Client: What should a binder offer a methionine that lies exposed on a helix, with oily neighbours beside it and basic residues not far away? The question comes from an HPr domain-containing protein from Pseudomonadota, and the binder is a nanobody.
Target sequence: MYGRSAPICFHHRGAGLPFSVTGTDGPGGPSRPLPRIHSGASVKLEREIEVINRLGLHARACASLVKAAVQFSSTIALKHDGQSCDAKSIMGLMMLAATQGTRLTLVVEGEDSQQAVSRIVELFSDRFGEEE
Starting nanobody: QVQLVESGGGLVQPGGSLRLSCAASGFSDDVILEGWFRQDPGKEREFVAALDPYTGPTAYADSVKGRFTISRDNAKNTLYLQMNNPKPEDTAVYYCARLEDSPGSDYPDDFDYWGQGTQVTVSS

A model of the two together, with the target as the first chain:
Amino acid sequence: MYGRSAPICFHHRGAGLPFSVTGTDGPGGPSRPLPRIHSGASVKLEREIEVINRLGLHARACASLVKAAVQFSSTIALKHDGQSCDAKSIMGLMMLAATQGTRLTLVVEGEDSQQAVSRIVELFSDRFGEEE
Amino acid sequence: QVQLVESGGGLVQPGGSLRLSCAASGFSDDVILEGWFRQDPGKEREFVAALDPYTGPTAYADSVKGRFTISRDNAKNTLYLQMNNPKPEDTAVYYCARLEDSPGSDYPDDFDYWGQGTQVTVSS
Repeated sequence: MYGRSAPICFHHRGAGLPFSVTGTDGPGGPSRPLPRIHSGASVKLEREIEVINRLGLHARACASLVKAAVQFSSTIALKHDGQSCDAKSIMGLMMLAATQGTRLTLVVEGEDSQQAVSRIVELFSDRFGEEE
Repeated sequence: QVQLVESGGGLVQPGGSLRLSCAASGFSDDVILEGWFRQDPGKEREFVAALDPYTGPTAYADSVKGRFTISRDNAKNTLYLQMNNPKPEDTAVYYCARLEDSPGSDYPDDFDYWGQGTQVTVSS
């Protein structure tokens, strides 16, 4: 059985988080006012990403991801095979054992969720700065 | 800059116990992760255990869970691996490793610093 200290990244789903609005755009046709004028609305976004660097989510890559993820107030999770991991936890990320070619679901919820998604997608696409 | 020195290896009987130490010296940045690895000749290095020294979580390879315990003495800047109930398949050279918060270094190795290793032999 896995150790008690891991996986840290499992219990954020549904844990009282406010319900987010995906596909907020909606109101096309008959124009609907866009949602709140006030900034700070919490938005939940999901995105499919792929691990493309040759070494996958090894310790250095996980450290880079954590360093990026902690810059945002949003909750940031990565999901694989029914497991969910907090991207702000290096131990949780390493326990995903994601290798090159693994597809993950990035789930981000919070006021800065769009910026967080953009940064994380860029980091994966840039192979965490690795040459291969 | 940082030097890691393992000690405590040697010959142990199955079912006994052995404690490995990894003393760190020198200037260092903030430590992100510490761990133990092991390697038989001609094989790839294998993960054994890791510890996040700031927040405390630990992780273990399935093959050692329940038998080995990683821990740290902050005052001595020393990482430990307590090996209880060792088995012949635990025979290997054991290395400690440390990942530090380094500005912008993109290096292909997982960890910044490694010790020279200490041999553990479990008699059969």

Consultant: That methionine is the target's Met91. Residues are counted straight along each chain, not by an antibody scheme. Every structure here, and every gain, loss or tie, is calculated; none is measured. In the starting model, Ala50, Pro57 and Ala59 of the binder's CDR2 lie against Met91, while Leu33 in CDR1 covers the target's Ile90 and Met94. CDR3 brings Leu99 to the target's Ala59 and acids to its basic residues: Asp101 pairs with Lys67, Asp112 with Arg60, and Asp110 hydrogen-bonds to His58.

Client: Start with CDR2, where the binder's Thr58 only grazes Met91. What does T58Y do?

Consultant: It comes out behind in the prediction, so the starting design stays the parent. Tyr58 gets no reliable placement in the model, so no new contact can be read. Tyr is far bulkier than Thr and may be hard to fit here, but the contacts don't show the cause.

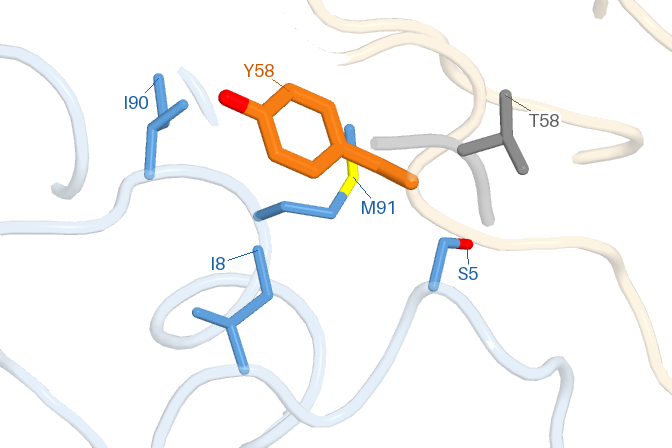
T58Y, with the old side chain in gray, the new one in orange and the target's residues, including Ile90 and Met91, in blue. Only one of the repeated predictions is pictured each time, with dashes for its possible hydrogen bonds; only those that persist from model to model count as bonds in the text.

Client: Next, three replacements together: I32V in CDR1, with L99V and D110E in CDR3.

Consultant: Predicted binding is reduced, and the parent is kept. In the parent, Ile32 brushes the target's Ala63 and Ile90, Leu99 covers Ala59, and Asp110 hydrogen-bonds to His58 and to the backbone of Ala59. The mutant's pose is too uncertain to say which of these survive. Val is shorter than Leu, so it may cover Ala59 less well, but the three changes can't be separated.

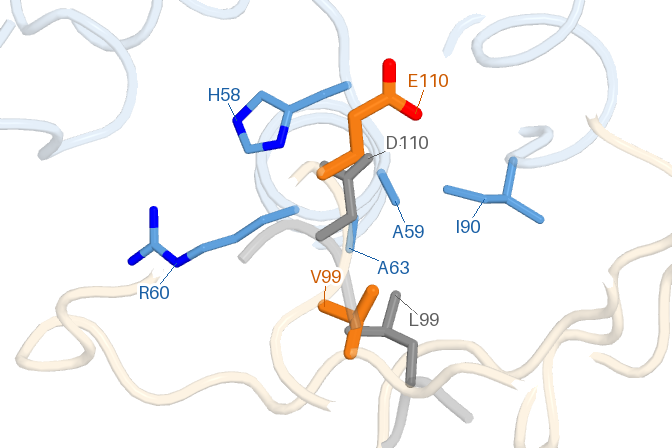
D110E and L99V, near the target's His58, Ala59 and Arg60.

Client: What about a different CDR3 set: L99F, D109E and D112N?

Consultant: Predicted binding is unchanged, so the parent stays. The binder shifts. Phe99 covers both Ala59 and Arg60, and Glu109 moves from grazing Arg60 to resting on the target's Ser5. Asn112 has no charge to pair with Arg60, but Asp101 now forms a salt bridge there. Against that, Asp110 leaves His58 and Phe111 leaves Ala59. The likely reading is that gains and losses cancel.

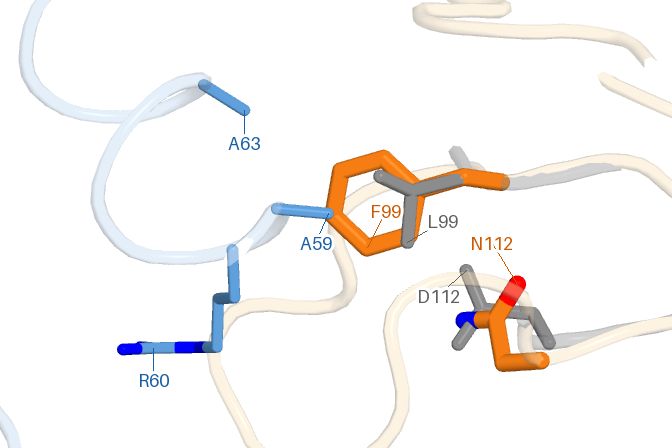
L99F and D112N, with the target's Ala59, Arg60 and Ala63.

Client: Back to CDR2, where Pro57 lies against Met91. What happens with P57E alone?

Consultant: The mutant comes out ahead in the prediction and becomes the parent, so Glu57 is carried forward. The local contact doesn't explain it: Glu57 merely skims Met91, where Pro57 lay firmly against it. The pose also shifts, and the binder's Ile32 now rests on the target's Ala63, which may be part of the gain.

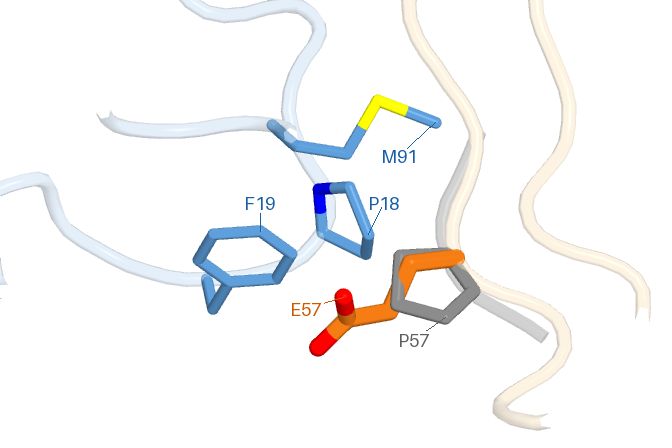
P57E, near the target's Pro18, Phe19 and Met91.

Client: With Glu57 in place, try three CDR2 replacements at once: L51V, E57G and A59T.

Consultant: This comes out behind in the prediction, and the parent holds. Leu51, Glu57 and Ala59 each touch Met91 only lightly, and the mutant has no dependable pose to compare. Gly57 has no side chain to offer, which may matter, but the loss belongs to the group.

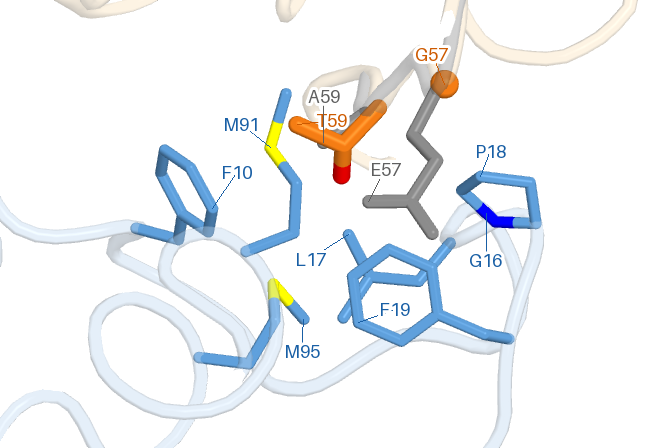
A59T and E57G, with the target's Phe19, Met91 and Met95 among the residues drawn.

Client: Now a set across two loops: T58H in CDR2, with P108G and D112I in CDR3.

Consultant: Predicted binding is greatly reduced, and the parent is unchanged. Thr58 and Pro108 have only slight contacts, with Met91 and the target's Leu55, whereas Asp112 holds a salt bridge to Arg60. Ile can't form one, but neither can Asn, and D112N sat in a set that cost nothing. The cause stays open, since the mutant's contacts can't be trusted.

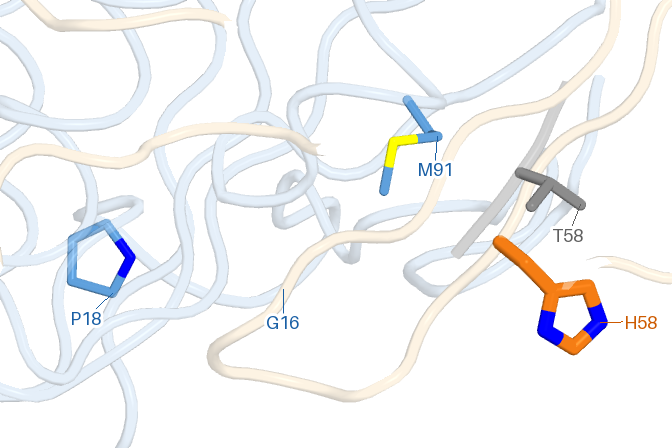
T58H, near the target's Gly16, Pro18 and Met91.

Client: And D52G and A59P in CDR2, combined with D110I in CDR3?

Consultant: The mutant falls behind in the prediction and is dropped. In the parent, Asp52 grazes Ile90 and Met91, Ala59 grazes Met91, and Asp110 sits loosely among the target's Pro7, Ile8, Cys9, His58 and Ala59. No firm pose emerges for the mutant. Ile110 gives up a charged, polar group beside His58, a plausible cost that this set can't isolate.

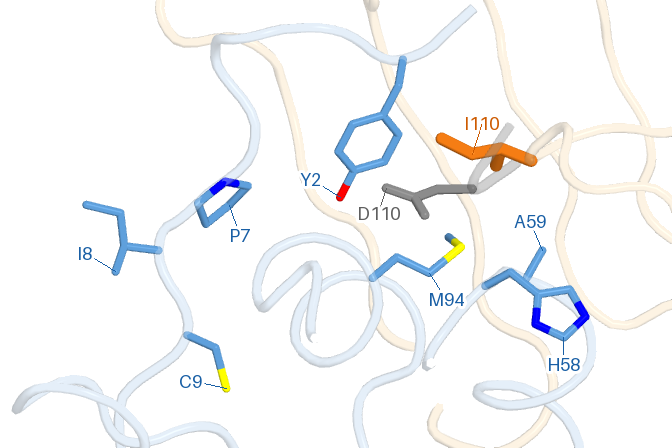
D110I, among the target's Pro7, Ile8, His58 and Ala59.

Client: Glu100 in CDR3 hydrogen-bonds to Arg60. What does E100Q, which removes its charge, do?

Consultant: Predicted binding is unchanged, and Glu100 stays in the parent. The hydrogen bond comes from the binder's backbone, and Gln100 keeps it. That probably explains why the side chain's charge matters little. The pose moves somewhat, bringing the binder's Phe37 and Phe111 onto the target's Phe10, with no net benefit.

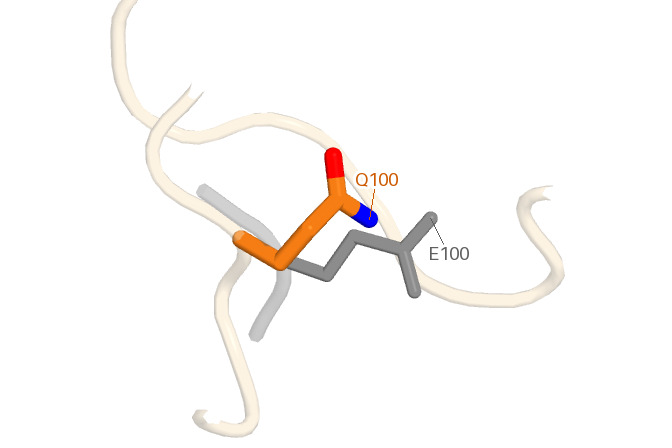
E100Q, with no target residue close enough to be drawn.

Client: What if A59F puts a large aromatic ring near Met91?

Consultant: It comes out behind in the prediction, so Ala59 remains. An aromatic ring can suit methionine in general, yet the model finds no trustworthy position for this one. Phe is much larger than Ala, and lack of room is a reasonable inference.

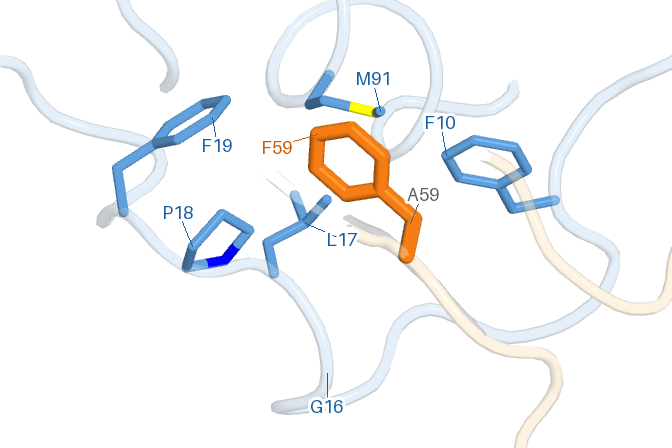
A59F, near the target's Phe10, Phe19 and Met91.

Client: Two CDR3 replacements now: L99M and P108Y.

Consultant: The mutant comes out far ahead in the prediction and becomes the parent, carrying both changes. Met99 keeps Leu99's contacts with Ala59 and Arg60. Position 108 changes much more: Pro108 only skimmed Leu55, while Tyr108 lies against His11 and Leu55, hydrogen-bonds to the target's Arg54 and Glu132, and makes a backbone hydrogen bond to His11. The pose shifts too, so neighbouring Tyr107 reaches Glu130 and the backbone of Glu131, and Asp109's backbone bonds to Arg60. Tyr, both aromatic and polar, plausibly drives much of this, though the pair was never split.

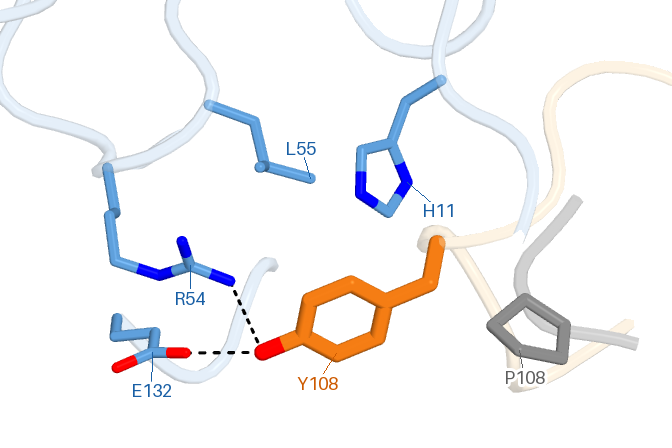
P108Y, with the target's His11, Arg54, Leu55 and Glu132.

Client: On that parent, consider a CDR2 trio: L51I, G56L and A59E.

Consultant: Predicted binding is greatly reduced, and the parent stays. Ile51 still grazes Met91, and Leu56 finds no lasting partner. Glu59 swaps Ala59's contact with Met91 for one with Met95, and Glu57 comes away from Met91 as the pose shifts. A new salt bridge from the binder's Asp109 to the target's Arg4 doesn't compensate. Placing a charge against methionines is a likely handicap, but the trio hides each share.

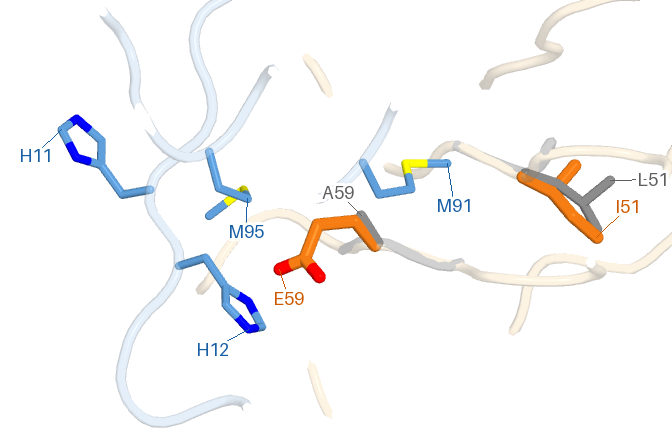
A59E and L51I, near the target's Met91 and Met95.

Client: Another trio: Y54S and T58Y in CDR2, with F111V in CDR3. Tyr54 rests on the target's Arg32, and Phe111 on its Phe10.

Consultant: This one comes out ahead in the prediction and becomes the parent, with all three changes kept. Ser54 loses Arg32, and Val111 only grazes Phe10 and its neighbours. In exchange, Tyr58 lies on the target's Gly28, with a hydrogen bond between the two backbones, and Asp110 settles on His58 and bonds to the backbone of Ala59. These new contacts may outweigh the losses. T58Y fell behind alone on the starting design, so its value seems to depend on its surroundings.

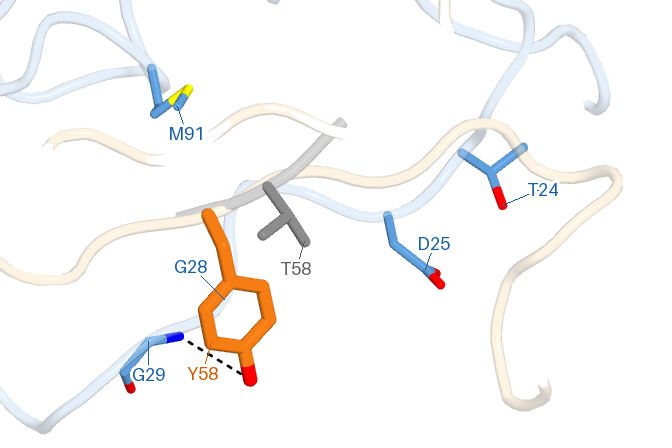
T58Y, near the target's Thr24, Gly28, Gly29 and Met91.

Client: In this parent, Glu57 hydrogen-bonds to the target's Ser89 and lies on Met91. What do E57A and Y58F do together?

Consultant: Predicted binding is greatly reduced, and both parent residues stay. Ala57 can't make the side-chain hydrogen bond to Ser89 and only skims Met91. Phe58 leaves Gly28 for a light touch on Met91, and Tyr107 loses Leu55. The missing polar group at 57 is a fair suspect, but the two changes arrive together.

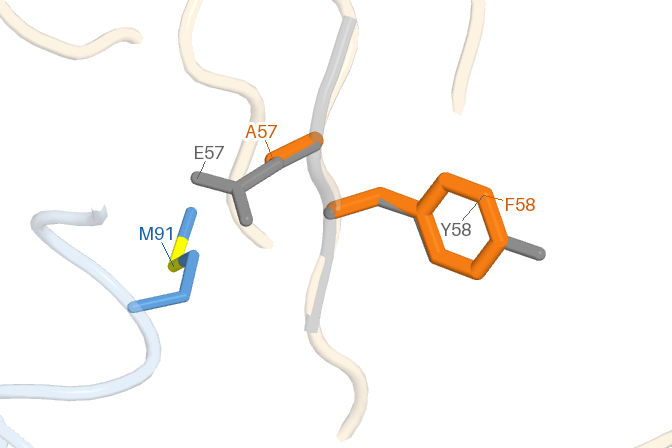
E57A and Y58F, beside the target's Met91.

Client: Asp101 in CDR3 pairs with Lys67. What does D101Q do by itself?

Consultant: The mutant comes out behind in the prediction, so Asp101 stays. Gln101 only grazes Lys67. Gln is polar but uncharged, so it can't form the salt bridge, and that is the likely cost.

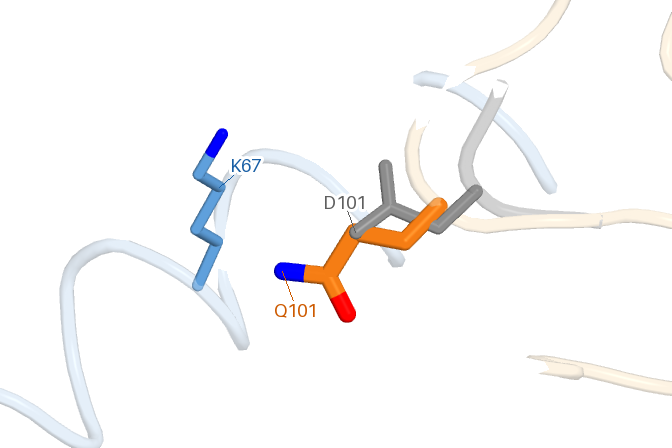
D101Q, facing the target's Lys67.

Client: What about L51M in CDR2 with D110L in CDR3?

Consultant: Predicted binding falls sharply, and the parent is kept. Leu51 barely meets Met91, but Asp110 is a hub: it lies among Phe10, His11, His58 and Ala59, and its side chain hydrogen-bonds to His58 and to the backbones of His11, Ala59 and Arg60. Its own backbone bonds to His11 and Arg60 as well. The mutant has no pose worth reading, but Leu's side chain can't form hydrogen bonds, which probably hurts. L51M's share is unknown.

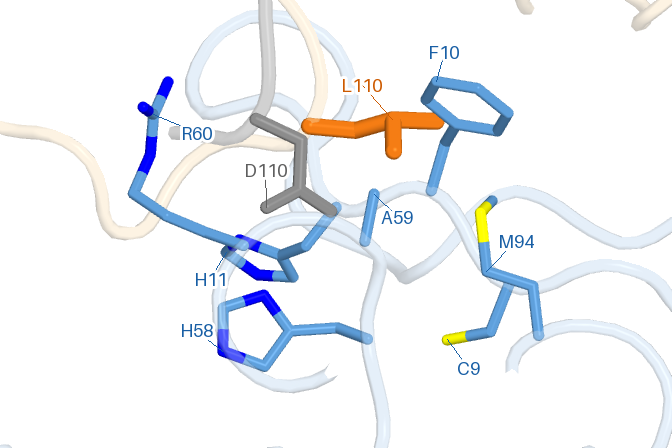
D110L, with the target's Phe10, His11, His58, Ala59 and Arg60.

Client: Does Tyr58 need its ring? Take Y58Q alone.

Consultant: Predicted binding is unchanged, so the parent keeps Tyr58. Gln58 gives up the contacts with Gly28 and lightly touches the target's Thr24, Asp25 and Met91 instead. An aromatic ring therefore doesn't appear essential here; a polar side chain may serve as well.

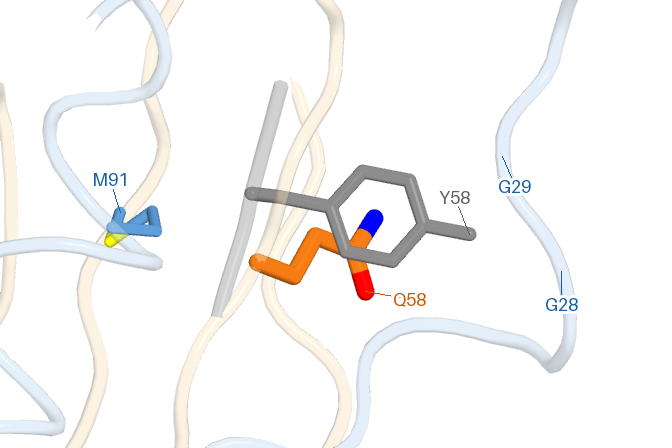
Y58Q, near the target's Gly28, Gly29 and Met91.

Client: And I32L, Y58T and M99L, spread over all three loops?

Consultant: The mutant comes out far behind in the prediction, and the parent stands. Leu99 keeps Met99's contacts with Ala59 and Arg60, but Leu32 only grazes Ala63, and Thr58 trades Gly28 for a brush with Met91. The whole pose shifts: Leu33 and Phe37 leave Phe10, Tyr107 leaves Leu55, and new contacts with the target's Pro7 and Ile8 don't make up for it. Poorer packing is the likely theme, with no single culprit.

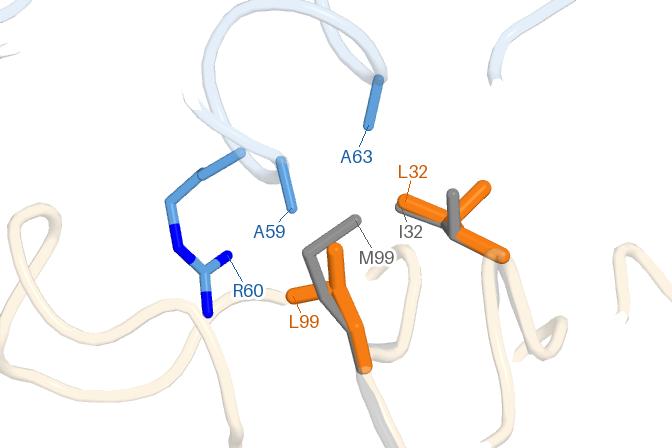
M99L and I32L, near the target's Ala59, Arg60 and Ala63.

Client: Which design is best overall, and how does it differ from the start?

Consultant: The best is the parent formed by Y54S, T58Y and F111V, added to P57E, L99M and P108Y. It comes out far ahead of the starting design in the prediction, though its modelled interface earns only moderate confidence.
Final nanobody: QVQLVESGGGLVQPGGSLRLSCAASGFSDDVILEGWFRQDPGKEREFVAALDPSTGEYAYADSVKGRFTISRDNAKNTLYLQMNNPKPEDTAVYYCARMEDSPGSDYYDDVDYWGQGTQVTVSS

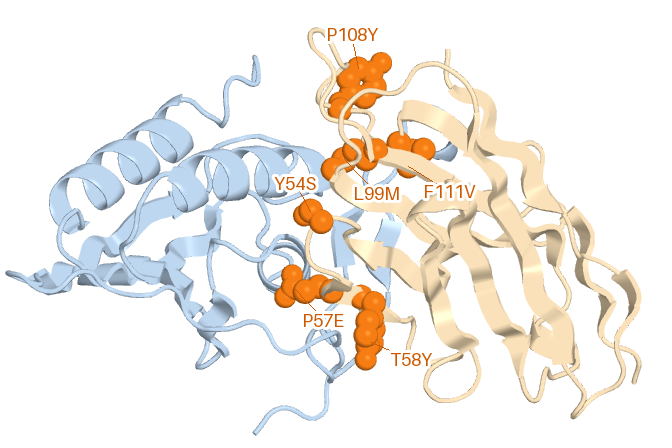
The whole final complex, with the target in pale blue, the binder in pale orange and the side chains that differ from the start as orange spheres.

Client: So what does this target want from a binder?

Consultant: The predictions favor acids in CDR3 facing the target's basic and polar residues. Asp101 has the clearest case, because replacing it alone costs the salt bridge to Lys67. Asp110 bonds widely around His11, His58 and Arg60, and Glu, Ile and Leu there all appear in losing sets, though never alone. Asp112 pairs with Arg60, but its need is less certain, since Asn was tolerated in one set.

Around Met91, Ile90 and Met94, they favor a snug, oily surface: Leu33 in place, Ile32 on Ala63, and a small Ala59. Phe at 59 loses alone, and Thr, Pro and Glu lose in company. Next to that, Glu57 helps on its own and later reaches Ser89; Gly and Ala there fall in losing sets.

Position 99 suits a long, oily side chain over Ala59 and Arg60, with Met in the best design and the shorter Val in a losing set. Tyr108 comes with the largest gain, shared with Met99. At 58, Tyr and Gln are equals in the final setting, while Tyr fails in the starting one, so that position should be judged in context.

What to avoid, then, is bulk at 59, loss of charge at 101 and, more tentatively, oily replacements at 110. Whether any of these designs really binds remains unknown.